# An antibody at the edge of an HPr sheet

A tyrosine lies on the β-sheet of this target, an HPr family phosphocarrier protein from Bacillota, flanked by acidic side chains. The binding site spreads from there across the N-terminal strand to a nearby loop and helix. Our binder is an antibody Fv.

Target sequence: MVEEKVVLDNDIGLMGRPAANFIQTAKKFLADVYLERDHKVFNGKSIMSVLSMGAGKGAKFTLRTDGPDEKEALEALLTYLKHDITLY

Starting design: VH: EVQLVESGGGLVQPGGSLRLSCAASGFTYKYPRIHWVRQAPGKGLEWVASIKPAIGRTSYADSVKGRFTISADTSKNTAYLQMNSLRAEDTAVYYCARQDRGVRKYGDDNDKEKRYWGQGTLVTVSS VL: DIQMTQSPSSLSASVGDRVTITCRASQSIRNYLAWYQQKPGKAPKLLIYSASNLQSGVPSRFSGSRSGTDFTLTISSLQPEDFATYYCQQLYGPPFTFGQGTKVEIK

A model of the two together, with the target as the first chain:
């Protein structure tokens, strides 16, 4: 399992279309995706779980991936959150 | 000290049901995968089912799909195997196995894994 | 499903011999392979994880290697306590299949 900390910098955070696009990216990988915020764990492949996290602009959470392609999954999701989230 | 203890095995008639328990104690790792692995008398190891309790994701061997259900109660640190429609070929020692892969930072090459096994519980399916 | 073909099914060797056990995966599993030792009446014990990583507390005479889809467990100098059955298991994806096992008997 690999992890990295995330701070959201886009206007609406990980909600709406940004959340849907995150899920679409996450589902390309075999690895499970975990989001942890305020000691609660969320399934990063479930749109309802990600939306329930309520992560707006400036939200901090830990991204974790666990599976055979966990490094590739983490890198793609970090790239999305850091660079591509503002394009949508 | 960490420990896994299986319970719930016994003698049951074909078509019957049993529920196995795997009680974990002393673990601090939060993201395990829990497996059930069985071994028929004089035979090799057969993977049966697994669960990631933190997200509830399950998987099953084809030989048990639709008959067995794996679950977990994280508040009790216990995993379960509900076995329905039991057959003679389900006769085996059932082991609980816990896989702790550990958490590392991206770019840390030190992959560490721990594997824990219970002592097993015998299930006998016979008329 | 990923099938694990383990060989030999049994072997007999003397103390001090070099013993080699192989598993072949039916498709790529990268390095997601574990080796276990099981003694009669006991649960399996992890020896090797991720194809080549020696588990803490396991003697250094045990080693694992990978060449493509072929995986090898080696015991460099067999000891009397190494009488056991050995299994590989792939952990790439479910179903998490085992090899058939190799029984090692000490002469």
């Amino acid at each position: 399992m690999v992890e990295e900390k995330v701070v959201l910098d886009n206007d609406i955070g990980l909600m709406g279309r940004p959340a849907a696009n995150f899920i679409q990216t996450a589902k390309k990988f075999l690895a499970d995706v975990y989001l942890e915020r305020d000691h609660k764990v969320f399934n990063g492949k479930s749109i309802m779980s990600v939306l329930s996290m309520g992560a707006g602009k400036g939200a901090k959470f830990t991204l974790r991936t666990d599976g055979p392609d966990e490094k590739e999954a983490l890198e793609a999701l970090l790239t999305y959150l850091k660079h591509d989230i503002t394009l949508y | 000290e960490v420990q896994l203890v299986e319970s719930g095995g016994g003698l049951v008639q074909p078509g019957g049901s049993l529920r196995l328990s795997c009680a974990a104690s002393g673990f601090t790792y939060k993201y395990p995968r829990i497996h059930w692995v069985r071994q028929a008398p004089g035979k090799g190891l057969e993977w049966v089912a697994s669960i990631k309790p933190a997200i509830g994701r399950t998987s099953y061997a084809d030989s048990v799909k639709g008959r067995f259900t794996i679950s977990a109660d994280t508040s009790k640190n216990t995993a379960y195997l509900q076995m329905n429609s039991l057959r003679a070929e389900d006769t085996a020692v059932y082991y609980c196995a816990r896989q702790d892969r550990g958490v590392r930072k991206y770019g840390d090459d030190n992959d560490k894994e721990k594997r824990y096994w219970g002592q097993g519980t015998l299930v006998t399916v016979s008329s | 499903d990923i099938q694990m073909t383990q060989s030999p099914s049994s072997l007999s060797a003397s103390v001090g011999d070099r013993v080699t056990i192989t598993c072949r995966a039916s498709q790529s599993i990268r390095n997601y392979l574990a080796w276990y030792q099981q003694k009669p009446g006991k649960a399996p014990k992890l020896l090797i994880y991720s194809a080549s990583n020696l588990q803490s507390g396991v003697p250094s005479r045990f080693s694992g290697s990978r060449s493509g889809t072929d995986f090898t467990l080696t015991i460099s100098s067999l000891q009397p306590e190494d009488f056991a059955t050995y299994y590989c298991q792939q952990l790439y994806g479910p179903p998490f299949t085992f090899g058939q096992g190799t029984k090692v008997e000490i002469k």

All structures and outcomes here are computed, so the verdicts describe predicted interface quality that no experiment supports. Antibody residues carry a VH or VL label and are numbered sequentially along each chain, and unlabelled residues belong to the target. A script chooses the mutations, and each candidate is built on and compared with the working design, the best so far.

## The sheet and its acidic border

What does VH Arg104Lys + Tyr106Gly do? Both positions lie in CDR-H3. VH Arg104 pairs its backbone with Met1 and Glu3, contacts Val2 and forms a salt bridge to Glu70. VH Tyr106 also bonds to the Glu3 backbone and rests against Lys71 and Leu74 in the helix.

Prediction: the candidate ranks lower. The lysine still reaches Glu70, but both backbone links to Glu3 disappear and the glycine makes no lasting contact. The loop probably loses some grip on the strand, though either mutation could contribute.

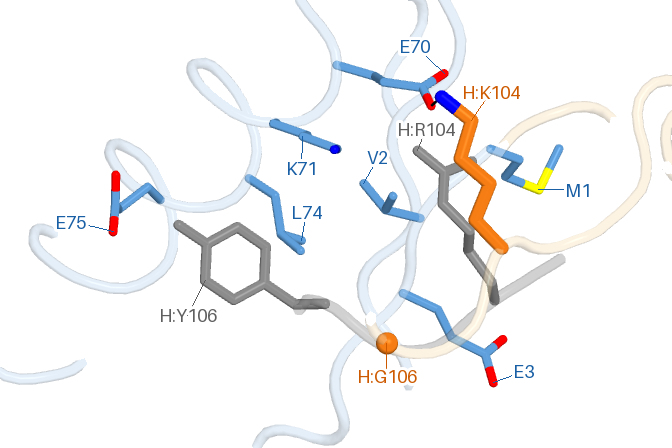
VH Arg104Lys + Tyr106Gly near target Met1, Glu3, Glu70 and Leu74, with old side chains gray, new ones orange and target residues blue. These views use one predicted model apiece and draw its polar contacts as dashes; the text follows the consensus of the predictions, so the two can differ.

How does VH Tyr31Arg fare in CDR-H1? The tyrosine nestles among Met1, Tyr34, Val41 and Arg64, hydrogen bonding to Glu36 and Arg64.

Prediction: it scores far below the working design. Arginine gains a salt bridge to Glu36 but gives up Val41 and brings its positive charge close to Arg64. A neutral ring seems better suited to this partly greasy patch.

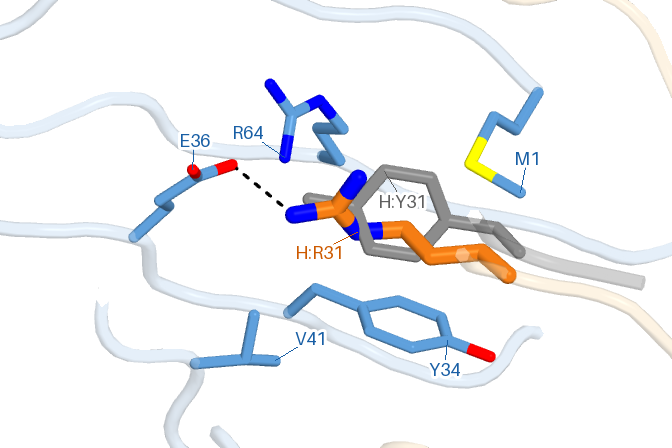
VH Tyr31Arg among target Met1, Tyr34, Glu36, Val41 and Arg64.

What about VH Tyr29Asp + Arg101Thr? VH Tyr29 in CDR-H1 only grazes Met1, while VH Arg101 in CDR-H3 forms salt bridges with Asp66 and Glu70.

Prediction: the modelled interaction gets much weaker. No reliable docked arrangement emerges, so new contacts cannot be read. Losing a positive charge beside these acids is a plausible cause, although the added aspartate may also matter.

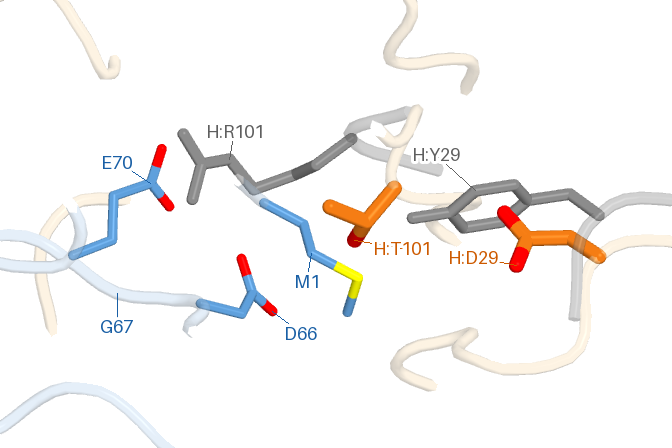
VH Tyr29Asp + Arg101Thr with target Met1, Asp66, Gly67 and Glu70.

Where does VH Lys52Phe land? This CDR-H2 lysine pairs with the charges of Asp32 and Asp66 and hydrogen bonds to the Asp66 backbone.

Prediction: it ranks lower. Phenylalanine lies against Asp32 and Tyr34, and VH Arg33 takes over the salt bridges. That substitution apparently falls short, perhaps because an oily ring makes a poor neighbour for carboxylates.

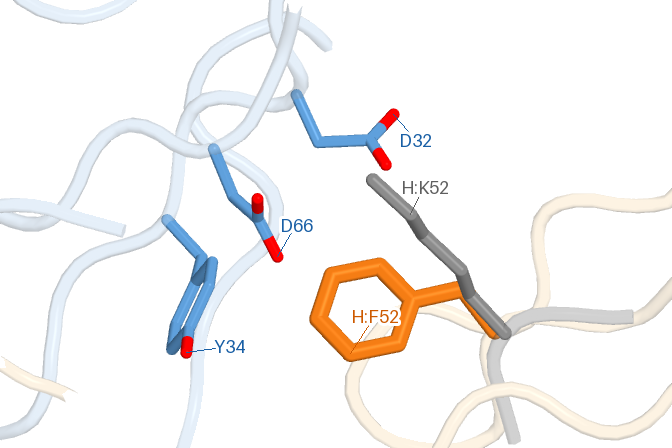
VH Lys52Phe beside target Asp32, Tyr34 and Asp66.

What follows from VH Arg57Gly? The arginine, also in CDR-H2, leans on Asp32 and forms a salt bridge with it.

Prediction: the candidate comes out about level. Glycine holds no steady contact and VH Lys52 lets go of Asp66, but VH Arg33 engages both aspartates, which may compensate. The working design stays as it is.

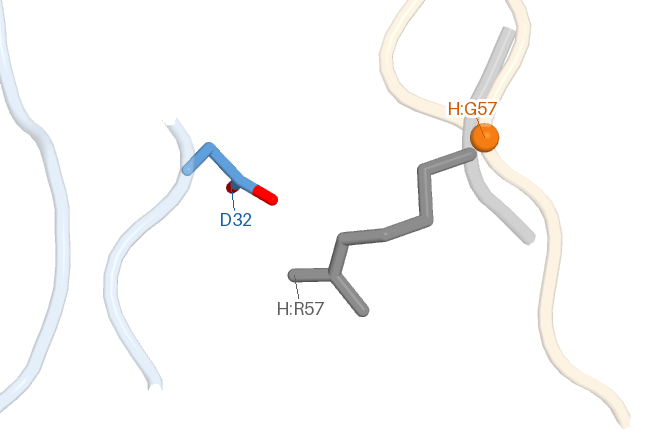
VH Arg57Gly beside target Asp32.

How does VH Ala54Leu + Arg104Lys compare? VH Ala54 in CDR-H2 sits against Tyr34, and VH Arg104 runs along the N-terminal strand while reaching Glu70.

Prediction: it scores below the working design. Leucine touches Val41 instead of Tyr34. The lysine keeps its backbone bonds but misses Glu70 and remains near the like charge of Lys71, while VH Gly102 loses its bond to Met1. Either mutation could be responsible.

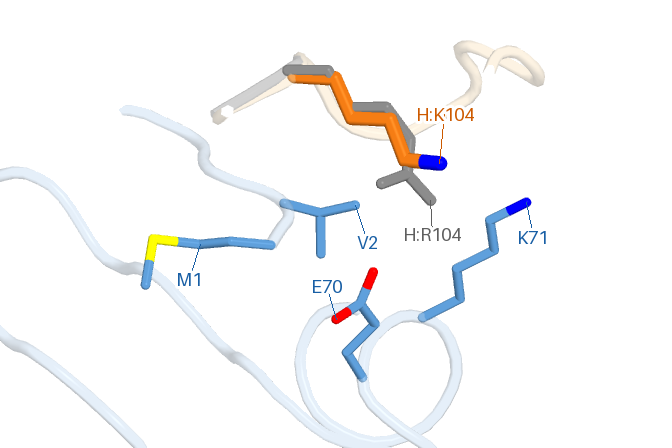
VH Arg104Lys near target Met1, Val2, Glu70 and Lys71.

## CDR-H3 along the N-terminal strand

What happens with VH Gly102Tyr? The glycine makes a backbone hydrogen bond with Met1.

Prediction: the candidate ranks higher and becomes the working design. The tyrosine merely brushes Met1 and the backbone bond is gone, so its contacts do not explain the gain. Replacing a flexible glycine might steady the loop.

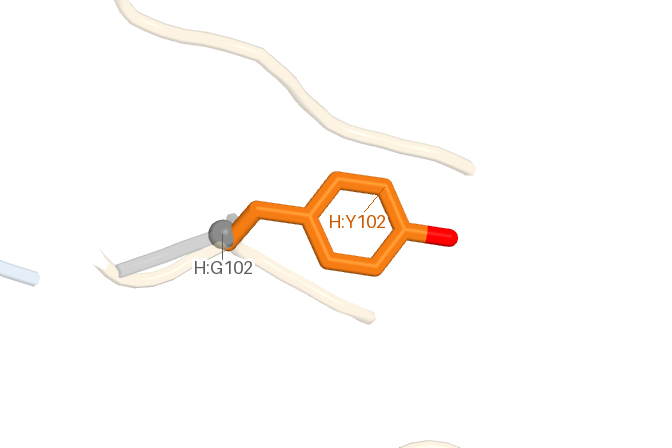
VH Gly102Tyr, with no target residue close enough to be drawn.

What does VH Arg101Tyr do next door? The arginine still spans Asp66 and Glu70.

Prediction: it scores far below the working design. The model cannot place the antibody with confidence. Because this mutation comes alone, it points to VH Arg101 as an anchor, probably through a positive charge that tyrosine cannot supply.

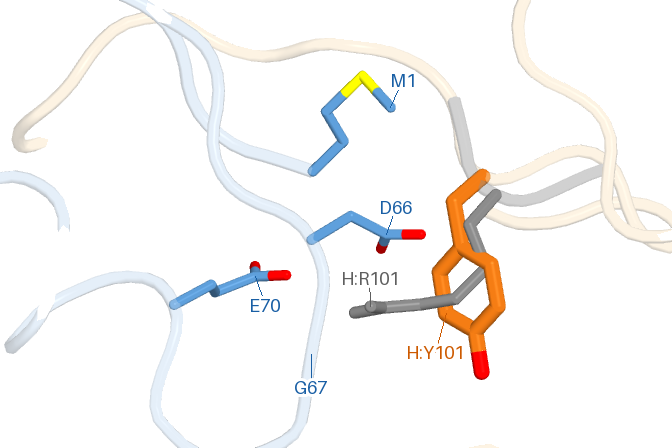
VH Arg101Tyr with target Met1, Asp66, Gly67 and Glu70.

How does VH Val103Ile fare? In the working design, the valine rests on Met1, Glu3 and Arg64.

Prediction: the ranking is essentially unchanged, and valine stays. Isoleucine touches the same residues, while VH Ala54 slips off Tyr34. The extra carbon seems to find nothing useful to fill.

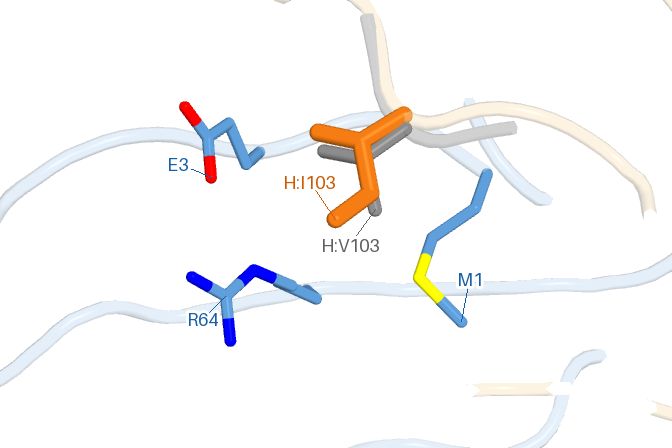
VH Val103Ile against target Met1, Glu3 and Arg64.

What about VH Tyr106Gly on its own? Besides its backbone bond to Glu3, the tyrosine now lies against Lys71, Leu74 and Glu75, hydrogen bonding to the last.

Prediction: the modelled interaction gets much weaker. Glycine has no stable contact, and VH Arg104 also loses its backbone bond to Glu3. A long side chain resting on the helix probably helps hold this stretch of loop against the strand.

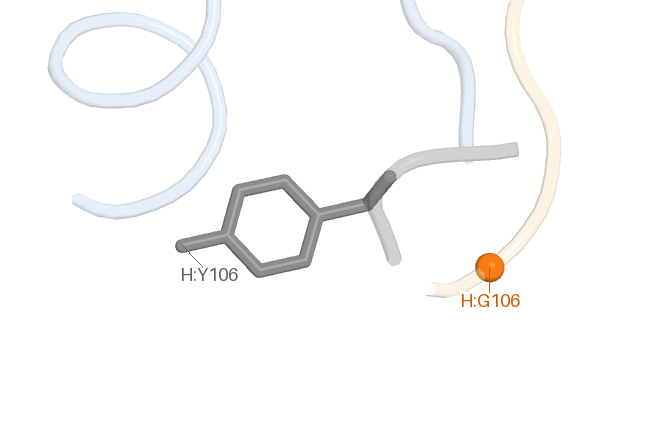
VH Tyr106Gly, with the old binder laid onto the new pose and no target residue near enough to be drawn.

Where does VH Val103Pro land? Again the residue replaced is the valine on Met1, Glu3 and Arg64.

Prediction: it scores about the same and is not carried forward. Proline keeps Met1 and Glu3 but not Arg64. Elsewhere, VH Tyr106 leaves Lys71 and VL Tyr92 leaves Leu30. This position appears to accept various compact nonpolar residues.

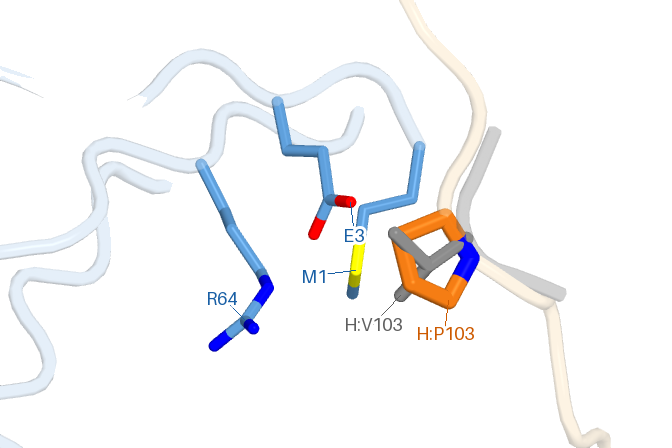
VH Val103Pro beside target Met1, Glu3 and Arg64.

## The Pro68 loop, the helix and the sheet face

What follows from VH Arg57Met + VL Tyr92Met? VH Arg57 pairs with Asp32, and VL Tyr92 in CDR-L3 covers the loop residues Leu30 and Pro68.

Prediction: the candidate ranks far lower. VL Met92 keeps both contacts, but VH Met57 only skims Asp32 and Asn43. VH Lys52 loses Asp66, VH Arg33 picks up Asp32, and VH Asp111 comes close to the like charge of Glu70. Since glycine was tolerated at VH 57, the missing arginine alone is an unlikely explanation, and neither methionine can be singled out.

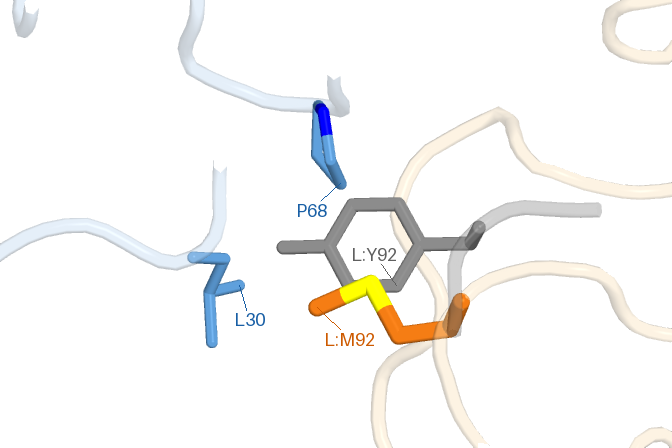
VL Tyr92Met against target Leu30 and Pro68.

How does VH Arg101Tyr + VL Tyr92Leu compare? The arginine holds Asp66 and Glu70, while the tyrosine sits on Leu30 and Pro68.

Prediction: it falls far below the working design. The complex again has no trustworthy geometry. VH Arg101Tyr does this by itself, so we learn little about the leucine.

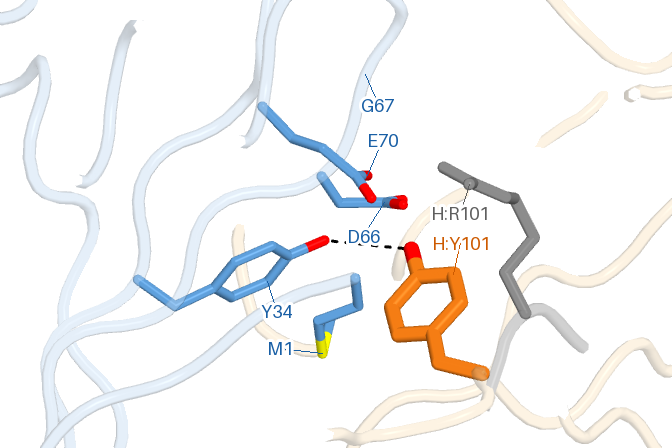
VH Arg101Tyr with target Met1, Tyr34, Asp66, Gly67 and Glu70.

What does VH Tyr31Asp + Arg57Lys do? VH Tyr31 fills the patch of Met1, Tyr34, Val41 and Arg64 and bonds to Glu36, while VH Arg57 pairs with Asp32.

Prediction: the modelled interaction gets weaker. Lysine preserves the Asp32 salt bridge. Aspartate gains one with Arg64 but loses Val41 and Glu36. The missing ring is the likelier cause, though the pair does not isolate it.

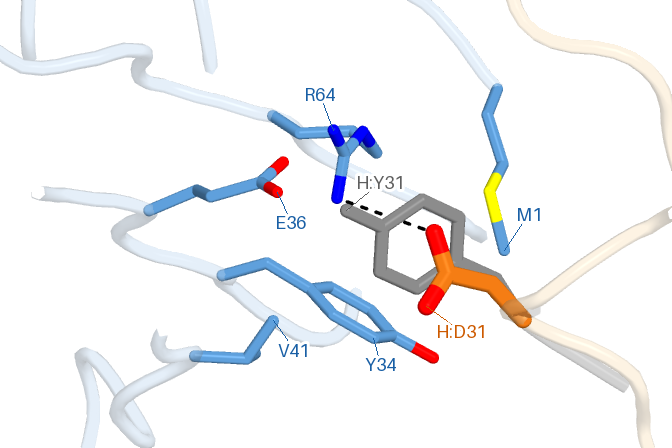
VH Tyr31Asp among target Met1, Tyr34, Glu36, Val41 and Arg64.

What happens with VH Tyr106Arg + VL Gly93Asn? VH Tyr106 links the Glu3 backbone to Lys71, Leu74 and Glu75, whereas VL Gly93 in CDR-L3 has no regular partner.

Prediction: the candidate scores above the working design and replaces it. Arginine keeps the Glu3 bond, lies along Leu74 and Leu78, and forms salt bridges with Glu4 and Glu75, despite nearing Lys82. The asparagine just grazes Leu30. A long chain with a positive tip plausibly suits leucines bordered by acids, but the gain belongs to the pair.

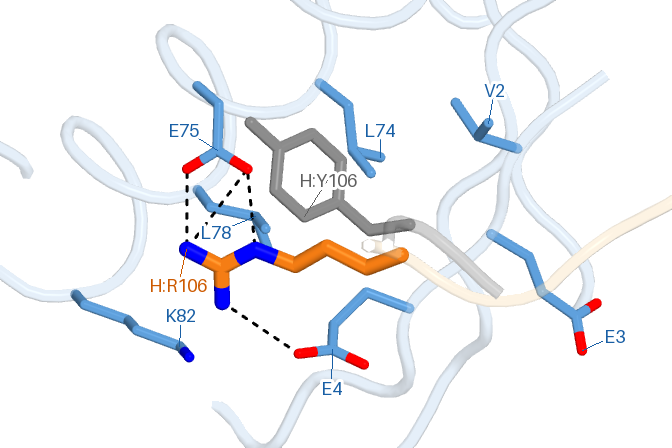
VH Tyr106Arg near target Glu3, Glu4, Leu74, Glu75, Leu78 and Lys82.

How does VL Tyr32Trp fare? This CDR-L1 tyrosine rests on Pro68.

Prediction: it ranks higher, and the tryptophan joins the working design. The larger ring covers Gly67 as well as Pro68. Glycine leaves its backbone exposed and proline stacks well with aromatics, so a broader flat surface probably fits this loop better.

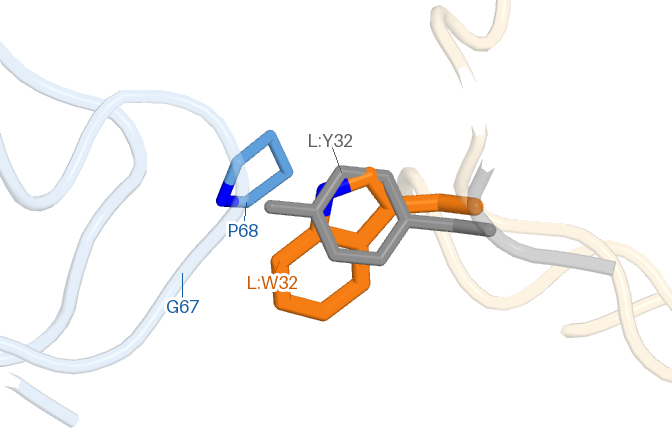
VL Tyr32Trp over target Gly67 and Pro68.

What about VH Tyr31Phe + Ile55Leu? VH Tyr31 hydrogen bonds to Glu36 and Arg64 from its patch on the sheet. VH Ile55 in CDR-H2 contacts Asp32, Tyr34 and Asn43, with a backbone hydrogen bond to Asn43.

Prediction: the result is roughly a tie, so the working design is kept. Both new side chains retain the packing, although the hydrogen bonds vanish. This suggests that shape matters more here than those bonds do.

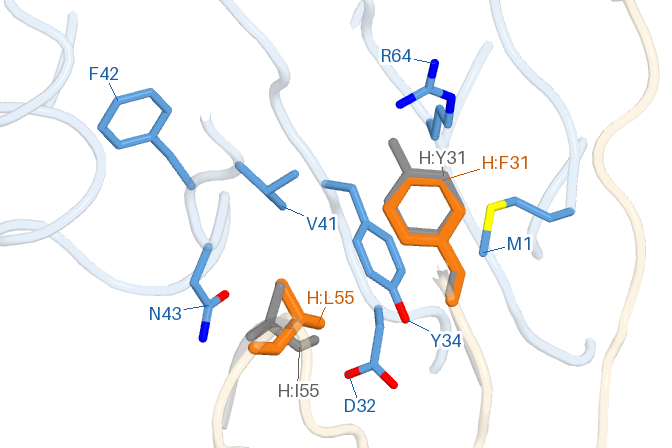
VH Tyr31Phe + Ile55Leu near target Met1, Asp32, Tyr34, Val41, Asn43 and Arg64.

Where does VH Ile55Val land? The isoleucine stretches across Asp32, Tyr34 and Asn43.

Prediction: it scores below the working design. Valine keeps Tyr34 and Asn43 but loses Asp32 and the backbone bond. Since leucine retained Asp32 in a candidate that held level, the shorter reach is the likely problem.

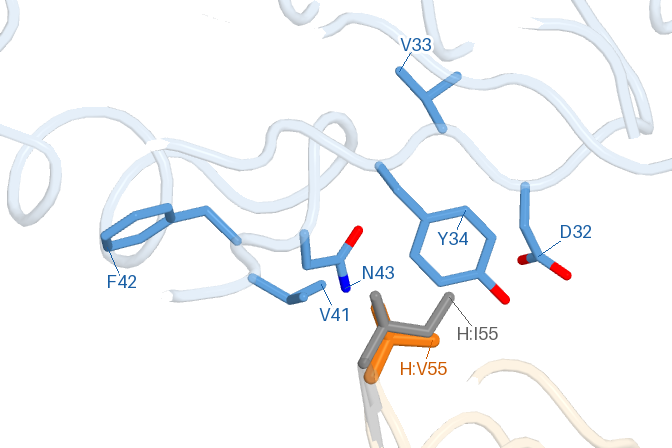
VH Ile55Val beside target Asp32, Tyr34 and Asn43.

## The whole interface

The best design carries VH Gly102Tyr + Tyr106Arg and VL Tyr32Trp + Gly93Asn. It ranks far higher than the starting design, and its interface is predicted with confidence.

Final design: VH: EVQLVESGGGLVQPGGSLRLSCAASGFTYKYPRIHWVRQAPGKGLEWVASIKPAIGRTSYADSVKGRFTISADTSKNTAYLQMNSLRAEDTAVYYCARQDRYVRKRGDDNDKEKRYWGQGTLVTVSS VL: DIQMTQSPSSLSASVGDRVTITCRASQSIRNWLAWYQQKPGKAPKLLIYSASNLQSGVPSRFSGSRSGTDFTLTISSLQPEDFATYYCQQLYNPPFTFGQGTKVEIK

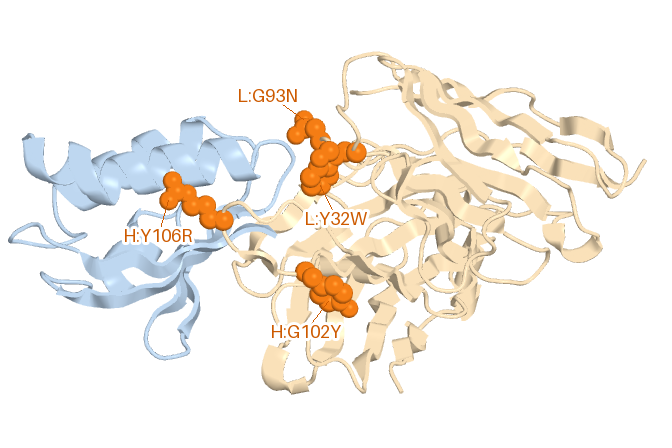
The final complex, with the target pale blue, the binder pale orange and side chains that differ from the start as orange spheres.

The predictions favor positive charge facing the target's acids: above all VH Arg101 at Asp66 and Glu70, along with VH Lys52 at Asp32 and Asp66. They favor CDR-H3 backbone pairing with Met1 and Glu3 through VH Arg104, and a long side chain at VH 106, with arginine reaching Glu4 and Glu75 in the best design. Tyrosine is preferred to glycine at VH 102, for reasons the contacts leave open.

For packing, the models prefer an aromatic ring at VH 31, isoleucine or probably leucine at VH 55, and tryptophan at VL 32 over Gly67 and Pro68. VH 103 accepts several compact nonpolar residues. They disfavor a charge at VH 31, a neutral residue at VH 101, phenylalanine at VH 52, and shortened side chains at VH 55 or VH 106.